# Single and paired replacements in a minibinder against TrbM

The target was the TrbM protein from Paracoccaceae, possibly a single domain of it.

Target sequence: MKYLYLATAVLALSPAAADAGAIESACQRAGKPVSRALCSCIQSVADRTLSRSDQKLAAKLLRDPDKADEIRASRRNSHKAFWERYRAFGSRAEQTCS

Starting binder sequence: DDDDDDDDDDMNALFRDFLAWMRETKRKIKKAEKALAAGGGSSPATLQRLQFLEFLLEMQTNLFRAFFYYYYN

Folding the sequences together gives this model.
């Protein structure tokens, strides 16, 4: 008898790892090598310091800064607030992951 | 109008602040590179710090181009 399918069902109950964050994905594609453990650490700090839309914007700009069309339509106050959150993210990530 | 002048000053301050942060990051990279070369070339902690700082600088550079390149070109 085949008992193998029972073990497969148990492993499928850990779906949280399937949702790689936008920052983590961009980090793994960075121009210079960054370890997977470091990218994961950076993503966890991003989750505490940046909104979901902040993270999507940052990841898009990491891939191609010329595709910042959403920023072009933004109001100036949105840019300042984003920069303040981004600076806090960078400082926290340096303290936590570096 | 007076309100517009205040906005320009805020953008200039943000620009200078961001440039200062990038310069500091570049200095930290140079320090980490020296530490790696000086005999800690296989130090995992120094390598991790260098990888982090280079990623941070890449993010800073791309944001700078997206936000300030438009205003200066």
């Amino acid at each position: 008898m085949k008992y193998l399918y029972l073990a497969t069902a148990v492993l499928a109950l850990s779906p949280a790892a399937a949702d790689a964050g936008a920052i983590e994905s961009a980090c793994q594609r960075a121009g210079k090598p960054v370890s997977r453990a470091l990218c994961s650490c950076i993503q966890s700090v991003a989750d505490r310091t940046l909104s979901r839309s902040d993270q999507k914007l940052a990841a898009k700009l990491l891939r191609d800064p010329d595709k910042a069309d959403e920023i072009r339509a933004s109001r100036r106050n949105s840019h300042k607030a984003f920069w303040e959150r981004y600076r806090a993210f960078g400082s926290r990530a340096e303290q936590t992951c570096s | 109008d007076d309100d517009d002048d205040d906005d320009d000053d805020d953008m200039n301050a943000l620009f200078r602040d961001f440039l200062a942060w990038m310069r500091e990051t570049k200095r930290k990279i140079k320090k980490a590179e020296k530490a790696l070369a000086a005999g800690g070339g296989s130090s995992p902690a120094t390598l991790q710090r260098l990888q982090f700082l280079e990623f941070l600088l890449e993010m800073q550079t791309n944001l700078f181009r997206a936000f300030f390149y438009y205003y200066y070109n």

Every claim about binding here rests on a predicted interface: structures and outcomes alike were computed, not measured.

## Trial 1: Y71R

Y71R, near the end of the binder's second helix, left predicted affinity about the same. Neither tyrosine nor arginine made steady contact with the target, so there was probably little to lose. A salt bridge appeared between binder Arg65 and target Asp66 without evident benefit, and the starting design remained the running best.

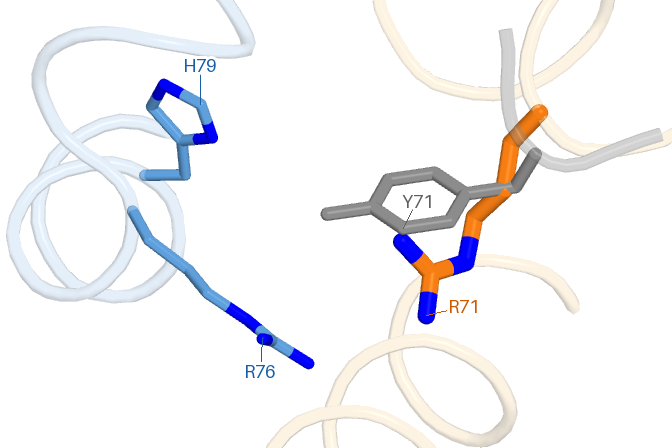
Y71R is shown near target Arg76 and His79, with the old side chain in gray, the new one in orange and target residues in blue. Dashes in these pictures mark polar contacts in a single prediction; some don't hold up in repeat predictions, and the text doesn't count them.

## Trial 2: W21S

With W21S, in the first helix, the modelled interaction held steady. Tryptophan had spread across target Tyr86, Arg87 and Gly90, whereas the small serine met only Trp83. Contacts shifted elsewhere too: the binder let go of target Ala30 and Gly31, but its Gln60 reached target Tyr86 and its Gln51 hydrogen-bonded to the backbone of target Pro33. These gains may have offset the missing ring. The replacement was not kept.

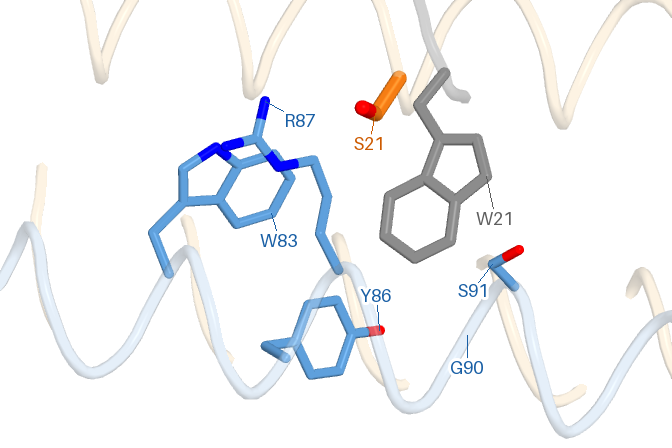
W21S is shown with target Trp83, Tyr86, Arg87 and Gly90.

## Trial 3: M11Y

M11Y made no appreciable difference to predicted affinity. This first-helix methionine had rested against target Arg76, while the tyrosine only grazed target His79. The aromatic ring apparently found no better seat than the flexible chain, and methionine stayed.

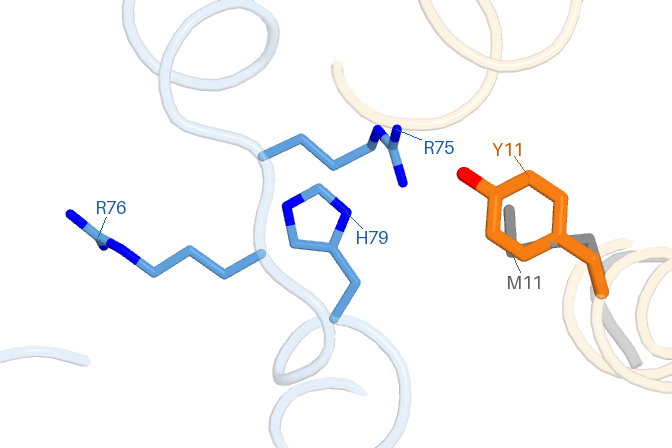
M11Y appears beside target Arg75, Arg76 and His79.

## Trial 4: Y69N

After Y69N, late in the second helix, predicted affinity rose. Tyrosine had lacked a steady partner, and asparagine merely brushed target Asp66. The larger change was next door, where binder Tyr70 settled against target Ile71, and binder Tyr71 both leaned on and hydrogen-bonded to target His79. The benefit was plausibly indirect, with the smaller side chain letting this end of the helix sit better. This design became the running best.

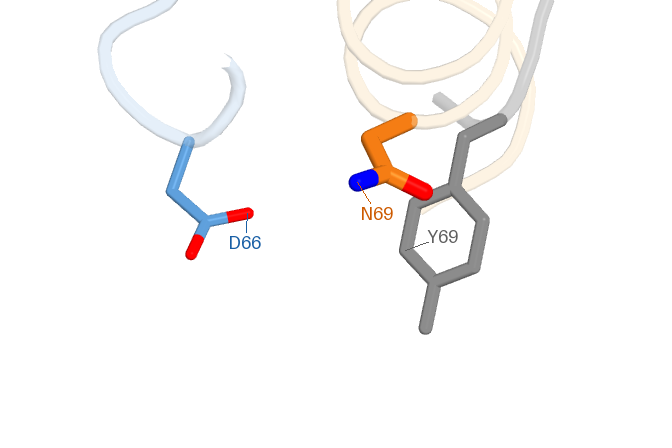
Y69N is shown next to target Asp66.

## Trial 5: Y70A

Y70A left the modelled interaction about as strong as that of the running best. The tyrosine had lain against target Ile71, Arg72 and His79. Alanine touched target Ala68 and Ile71, and the binder backbone at positions 69 and 70 formed hydrogen bonds to target Arg72. Those bonds may have compensated for the ring, but the replacement was not carried forward.

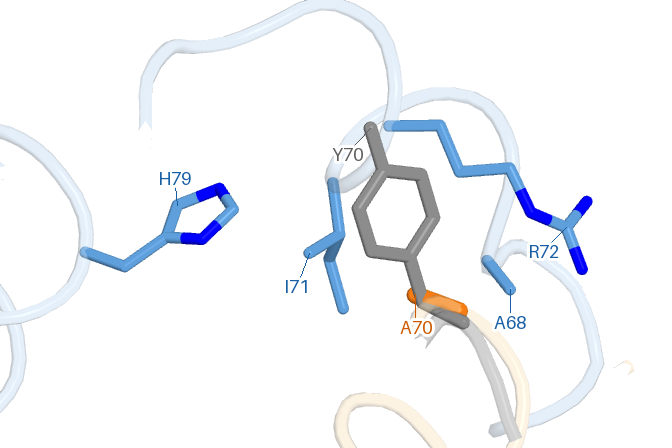
Y70A is drawn among target Ala68, Ile71, Arg72 and His79.

## Trial 6: F18M/Q48N

The pair F18M/Q48N increased predicted affinity. In the first helix, methionine kept phenylalanine's contact with target Trp83. In the second, the shorter asparagine kept glutamine's hydrogen bond to the backbone of target Cys97 but gave up target Leu38.

New hydrogen bonds joined binder Gln51 and Asn62 to the target backbone at Pro33 and Leu61, respectively, and the backbone of binder Met59 to target Tyr86. They may have outweighed losses such as the contact between binder Phe67 and target Phe82. Neither replacement was tried alone, so neither could take the credit. Both entered the running best.

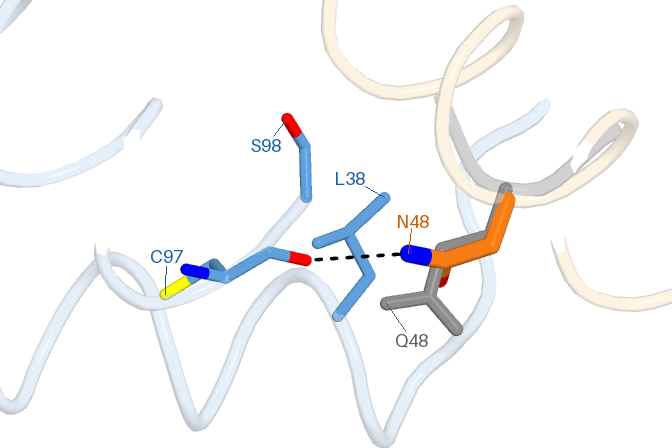
Q48N is shown with target Leu38, Cys97 and Ser98.

## Trial 7: D10T

Under D10T, predicted affinity was essentially unchanged. This first-helix aspartate had no steady target contact at that stage, and threonine only skimmed target Lys80. Removing the charge thus seemed to disturb nothing important, and the running best kept aspartate.

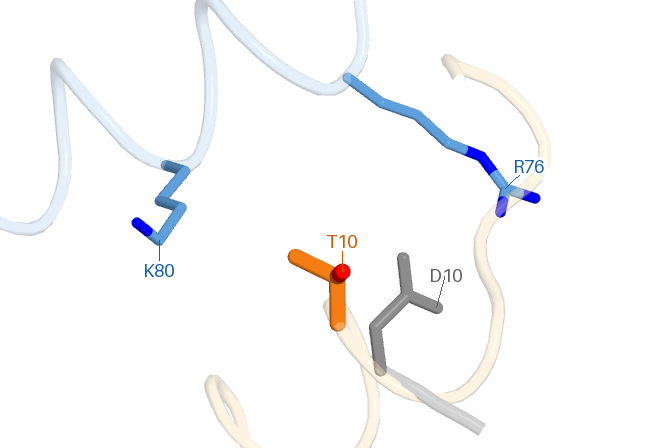
D10T appears near target Arg76 and Lys80.

## Trial 8: F67Y

F67Y, in the second helix, made the modelled interaction stronger. Tyrosine preserved phenylalanine's contacts with target Ile71 and His79 and added a hydrogen bond to the backbone of that histidine. Adding a hydroxyl can pay when the ring already fits and a polar partner lies within reach, which was a likely explanation here. Elsewhere, binder Leu56 gained contact with target Gly90, while some contact with target Leu61 and Leu62 was lost. F67Y joined the running best.

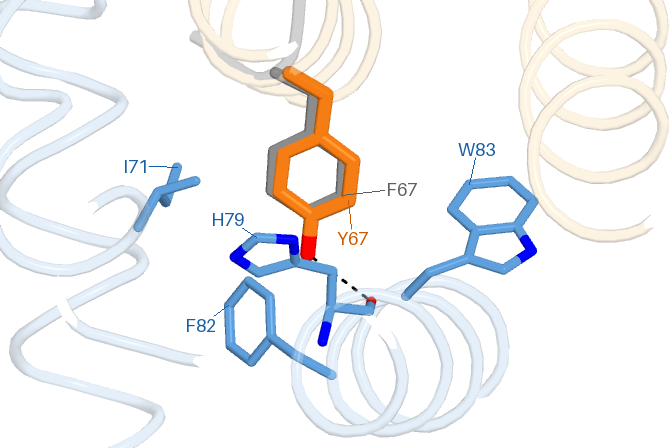
F67Y is drawn with target Ile71, His79, Phe82 and Trp83.

## Trial 9: Y70A

Y70A was made again, now alongside F18M/Q48N and F67Y, and predicted affinity fell. The local exchange matched trial 5: ring contacts with target Ile71, Arg72 and His79 gave way to contacts with Ala68 and Ile71 and a bond from the binder backbone to Arg72.

This time binder Asn69 gained no hydrogen bond, and binder Met11 and Leu56 lost target Arg76 and Gly90, although other contacts formed. No single change clearly explained the drop, but a replacement tolerated in one background had proved costly in another. Tyrosine was retained.

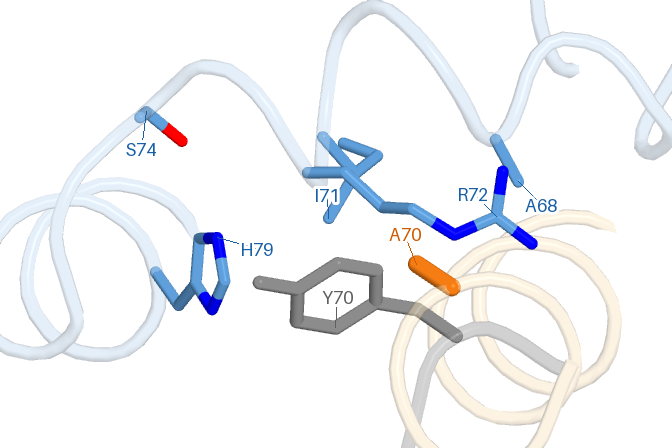
Y70A is shown amid target Ala68, Ile71, Arg72, Ser74 and His79.

## Trial 10: D7E/R65T

Together, D7E/R65T left predicted affinity where it was. In the first helix, aspartate's contact with target Arg76 dwindled to a light touch with glutamate. In the second, threonine sat against target Pro65 as arginine had, suggesting that this contact needed neither length nor charge. Binder Trp21 also lost target Tyr86. Neither replacement was adopted.

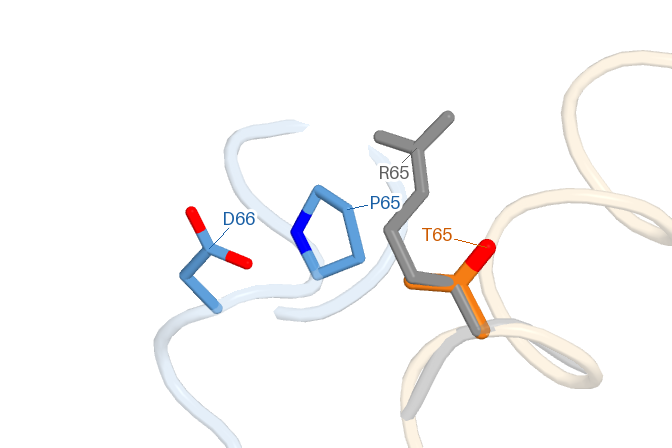
R65T appears beside target Pro65 and Asp66.

## Trial 11: L63N

With L63N, the modelled interaction got weaker. This second-helix leucine had nestled among three target aromatics, Phe82, Trp83 and Tyr86, and asparagine reached only Tyr86. The two side chains are similar in size, but an amide gives up favorable interactions with water when buried, so it probably suited this greasy patch poorly. Binder Asn62 also lost its hydrogen bond to the backbone of target Leu61. Leucine stayed.

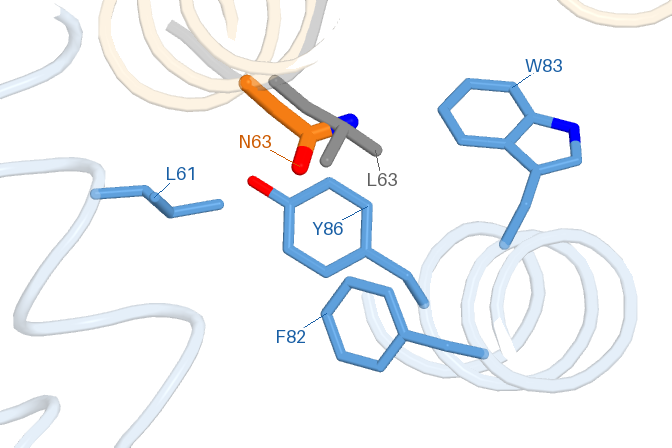
L63N is shown with target Leu61, Phe82, Trp83 and Tyr86.

## Trial 12: N62S

N62S had no clear effect on predicted affinity. The second-helix asparagine had hydrogen-bonded to the target backbone at Leu61 and Leu62 and touched target Pro65. Serine simply lay against those two leucines, and binder Ala66 also met target Leu61. The bonds appeared replaceable, perhaps because polar groups can bond to water instead. The running best was unchanged.

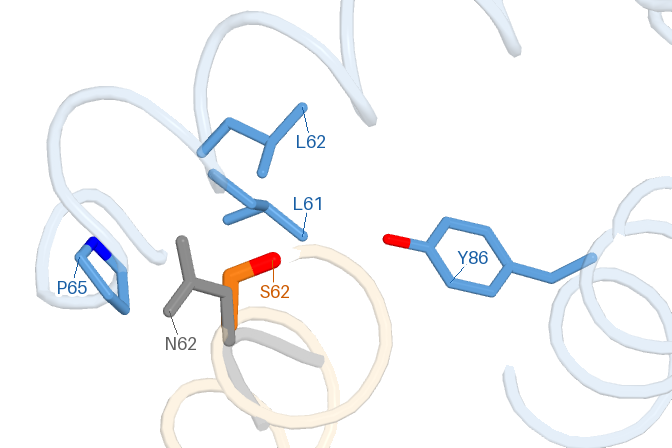
N62S is drawn near target Leu61, Leu62, Pro65 and Tyr86.

## Trial 13: Y70A/Y71L

Y70A/Y71L, at the end of the second helix, decreased predicted affinity. Binder Ala70 kept only target Ile71, and binder Leu71 made no steady contact where tyrosine had touched and hydrogen-bonded to target His79. Both positions thus released that histidine, and new contacts to it from binder Leu14 and Tyr67 apparently fell short. Since Y70A alone had already been unfavorable in this background, the share due to Y71L was uncertain. Both tyrosines were kept.

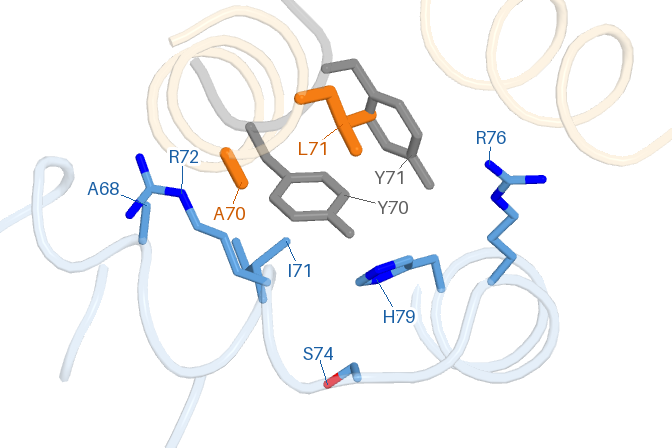
Y70A/Y71L is shown with target Ala68, Ile71, Arg72, Arg76 and His79.

## Trial 14: E54N

Following E54N, the modelled interaction was neither stronger nor weaker. The second-helix glutamate had formed a salt bridge with target Lys32, and neutral asparagine kept the contact without the charge pairing. Salt bridges often contribute little when water competes for both partners, which may have applied here. The replacement was set aside.

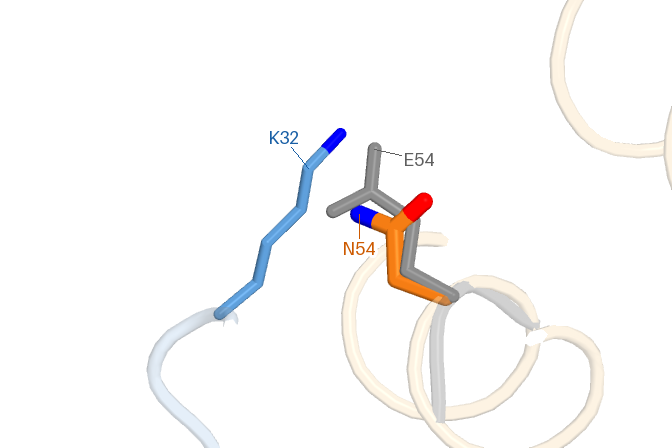
E54N appears next to target Lys32.

## Trial 15: D10E

D10E kept predicted affinity level. By now binder Asp10 formed a salt bridge with target Lys80, and glutamate, one methylene longer, formed it too. The flexible lysine could presumably accommodate either length. Aspartate remained in the running best.

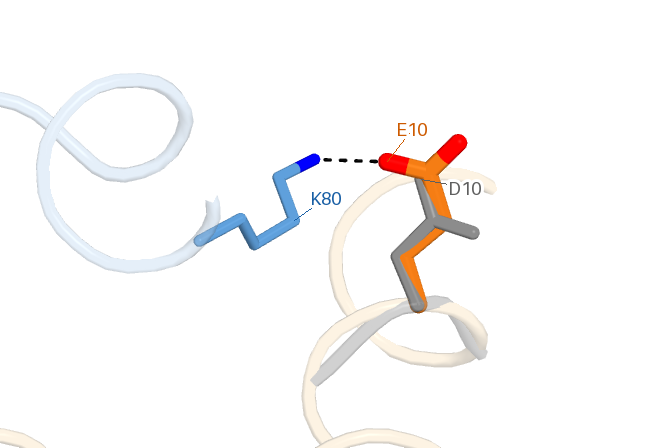
D10E is shown with target Lys80.

## Trial 16: D7E

On its own, D7E produced no real change in predicted affinity. As in trial 10, aspartate had rested against target Arg76 and glutamate scarcely reached it. The two trials suggested that close contact at this first-helix position mattered little. The replacement was not retained.

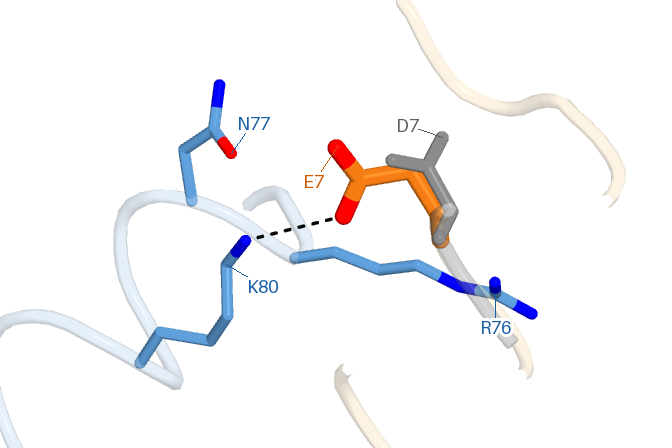
D7E is drawn near target Arg76, Asn77 and Lys80.

## Trial 17: M59W

With M59W, in the middle of the second helix, predicted affinity fell sharply. Methionine had fitted against target Leu62, Tyr86 and Phe89. Tryptophan kept those partners, reached target Ile23 and Ala58, and hydrogen-bonded to the backbone of the latter.

Elsewhere, however, binder Gln51 lost its hold on target Pro33 and Val34, and binder Leu14 lost target Lys80. The rigid double ring may have been too bulky for a site that suited flexible methionine, displacing other parts of the interface even as it gained neighbors. Methionine stayed.

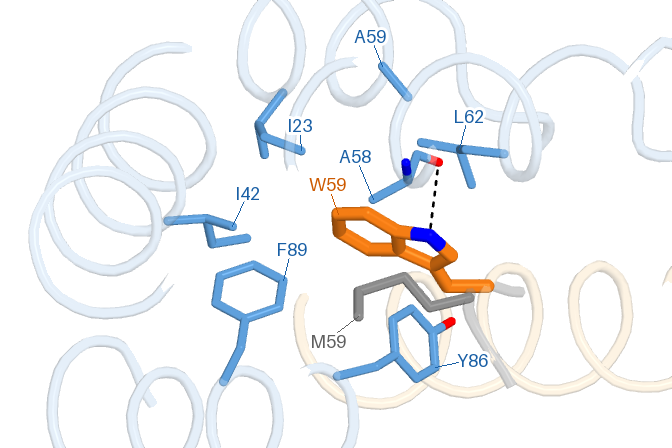
M59W is shown among target Ile23, Ile42, Ala58, Leu62, Tyr86 and Phe89.

## Trial 18: L63T

L63T made the modelled interaction much weaker. Threonine kept leucine's contacts with target Trp83 and Tyr86, touched target Leu61 and even hydrogen-bonded to Tyr86, but it lost target Phe82. In the first helix, binder Leu14 and Trp21 parted from target Lys80 and Tyr86, respectively.

Taken with L63N, this suggested that the aromatic patch favored a nonpolar side chain able to reach target Phe82. Threonine also branches close to the backbone, which suits helices poorly and may have added to the cost. The running best kept leucine.

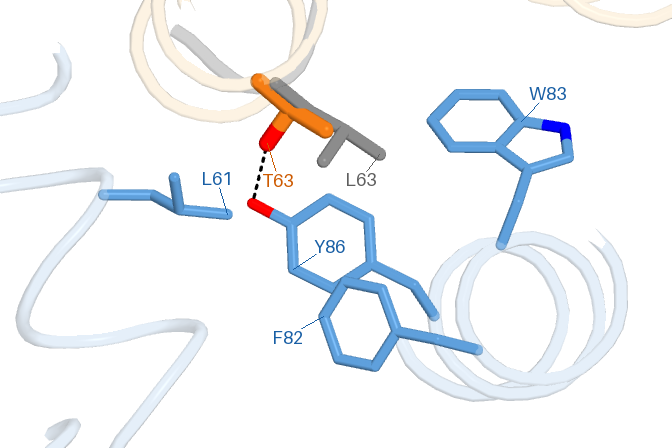
L63T appears with target Leu61, Phe82, Trp83 and Tyr86.

## Trial 19: N48D

After N48D, predicted affinity decreased. Asparagine had hydrogen-bonded to the backbone of target Cys97, whereas aspartate made only glancing contact with target Ser35 and Leu38. Binder Gln51 also lost its bond to the backbone of target Pro33. Glutamine and asparagine can both donate a hydrogen bond to a backbone carbonyl and charged aspartate cannot, so the missing donor was a likely cause. Asparagine was retained.

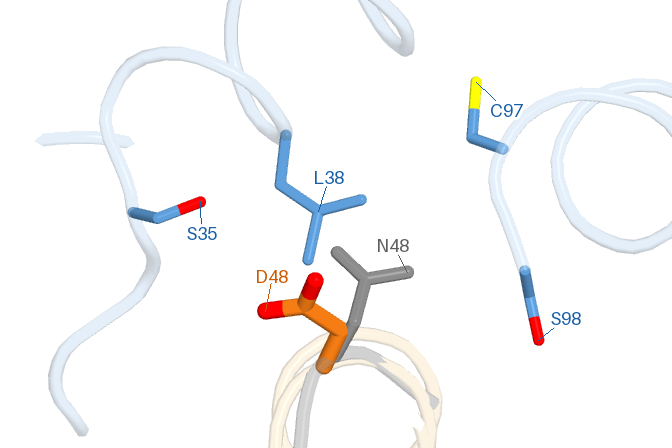
N48D is drawn with target Ser35, Leu38, Cys97 and Ser98.

## The final design

The overall best was the design from trial 8, carrying F18M/Q48N/F67Y/Y69N. Its predicted affinity was far higher than that of the starting design, and its interface was modelled with confidence.

Final binder sequence: DDDDDDDDDDMNALFRDMLAWMRETKRKIKKAEKALAAGGGSSPATLNRLQFLEFLLEMQTNLFRAYFNYYYN

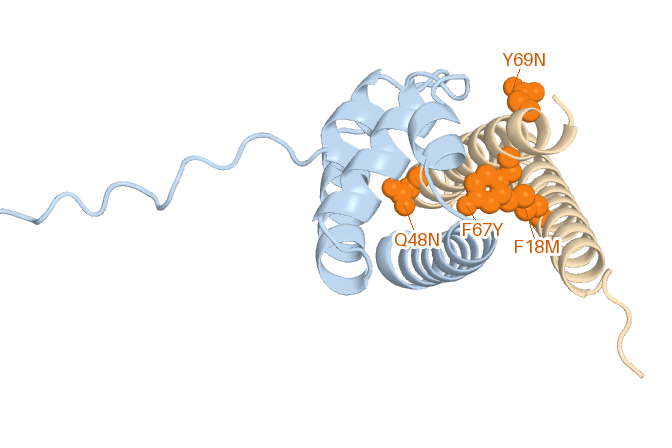
The whole final complex is shown with the target in pale blue, the binder in pale orange and the side chains that differ from the start as orange spheres.

## What this target wants from a binder

At the center of the interface, the predictions favored medium-sized nonpolar side chains on the second helix: binder Met59 against target Leu62, Tyr86 and Phe89, and binder Leu63 against target Phe82, Trp83 and Tyr86. Binder Phe52 and Phe55 also made broad contact but were never varied. From the first helix, binder Leu14, Met18 and Trp21 covered target Trp83, although serine was tolerated at position 21 in the starting design.

Around that center, the predictions favored an amide at binder position 48 to bond with the backbone of target Cys97, and tyrosine at position 67 to bond with the backbone of target His79. They preferred asparagine to tyrosine at binder position 69 and, in the final background, tyrosine to alanine at 70. Binder Tyr71 also engaged target His79, though the value of that contact was not isolated.

The replacements tried at binder positions 7, 10, 11, 54, 62 and 65 made little difference. The predictions argued against tryptophan's bulk at 59, small polar side chains at 63, a negative charge at 48, and removing the ring at 70 once the other retained replacements were in place.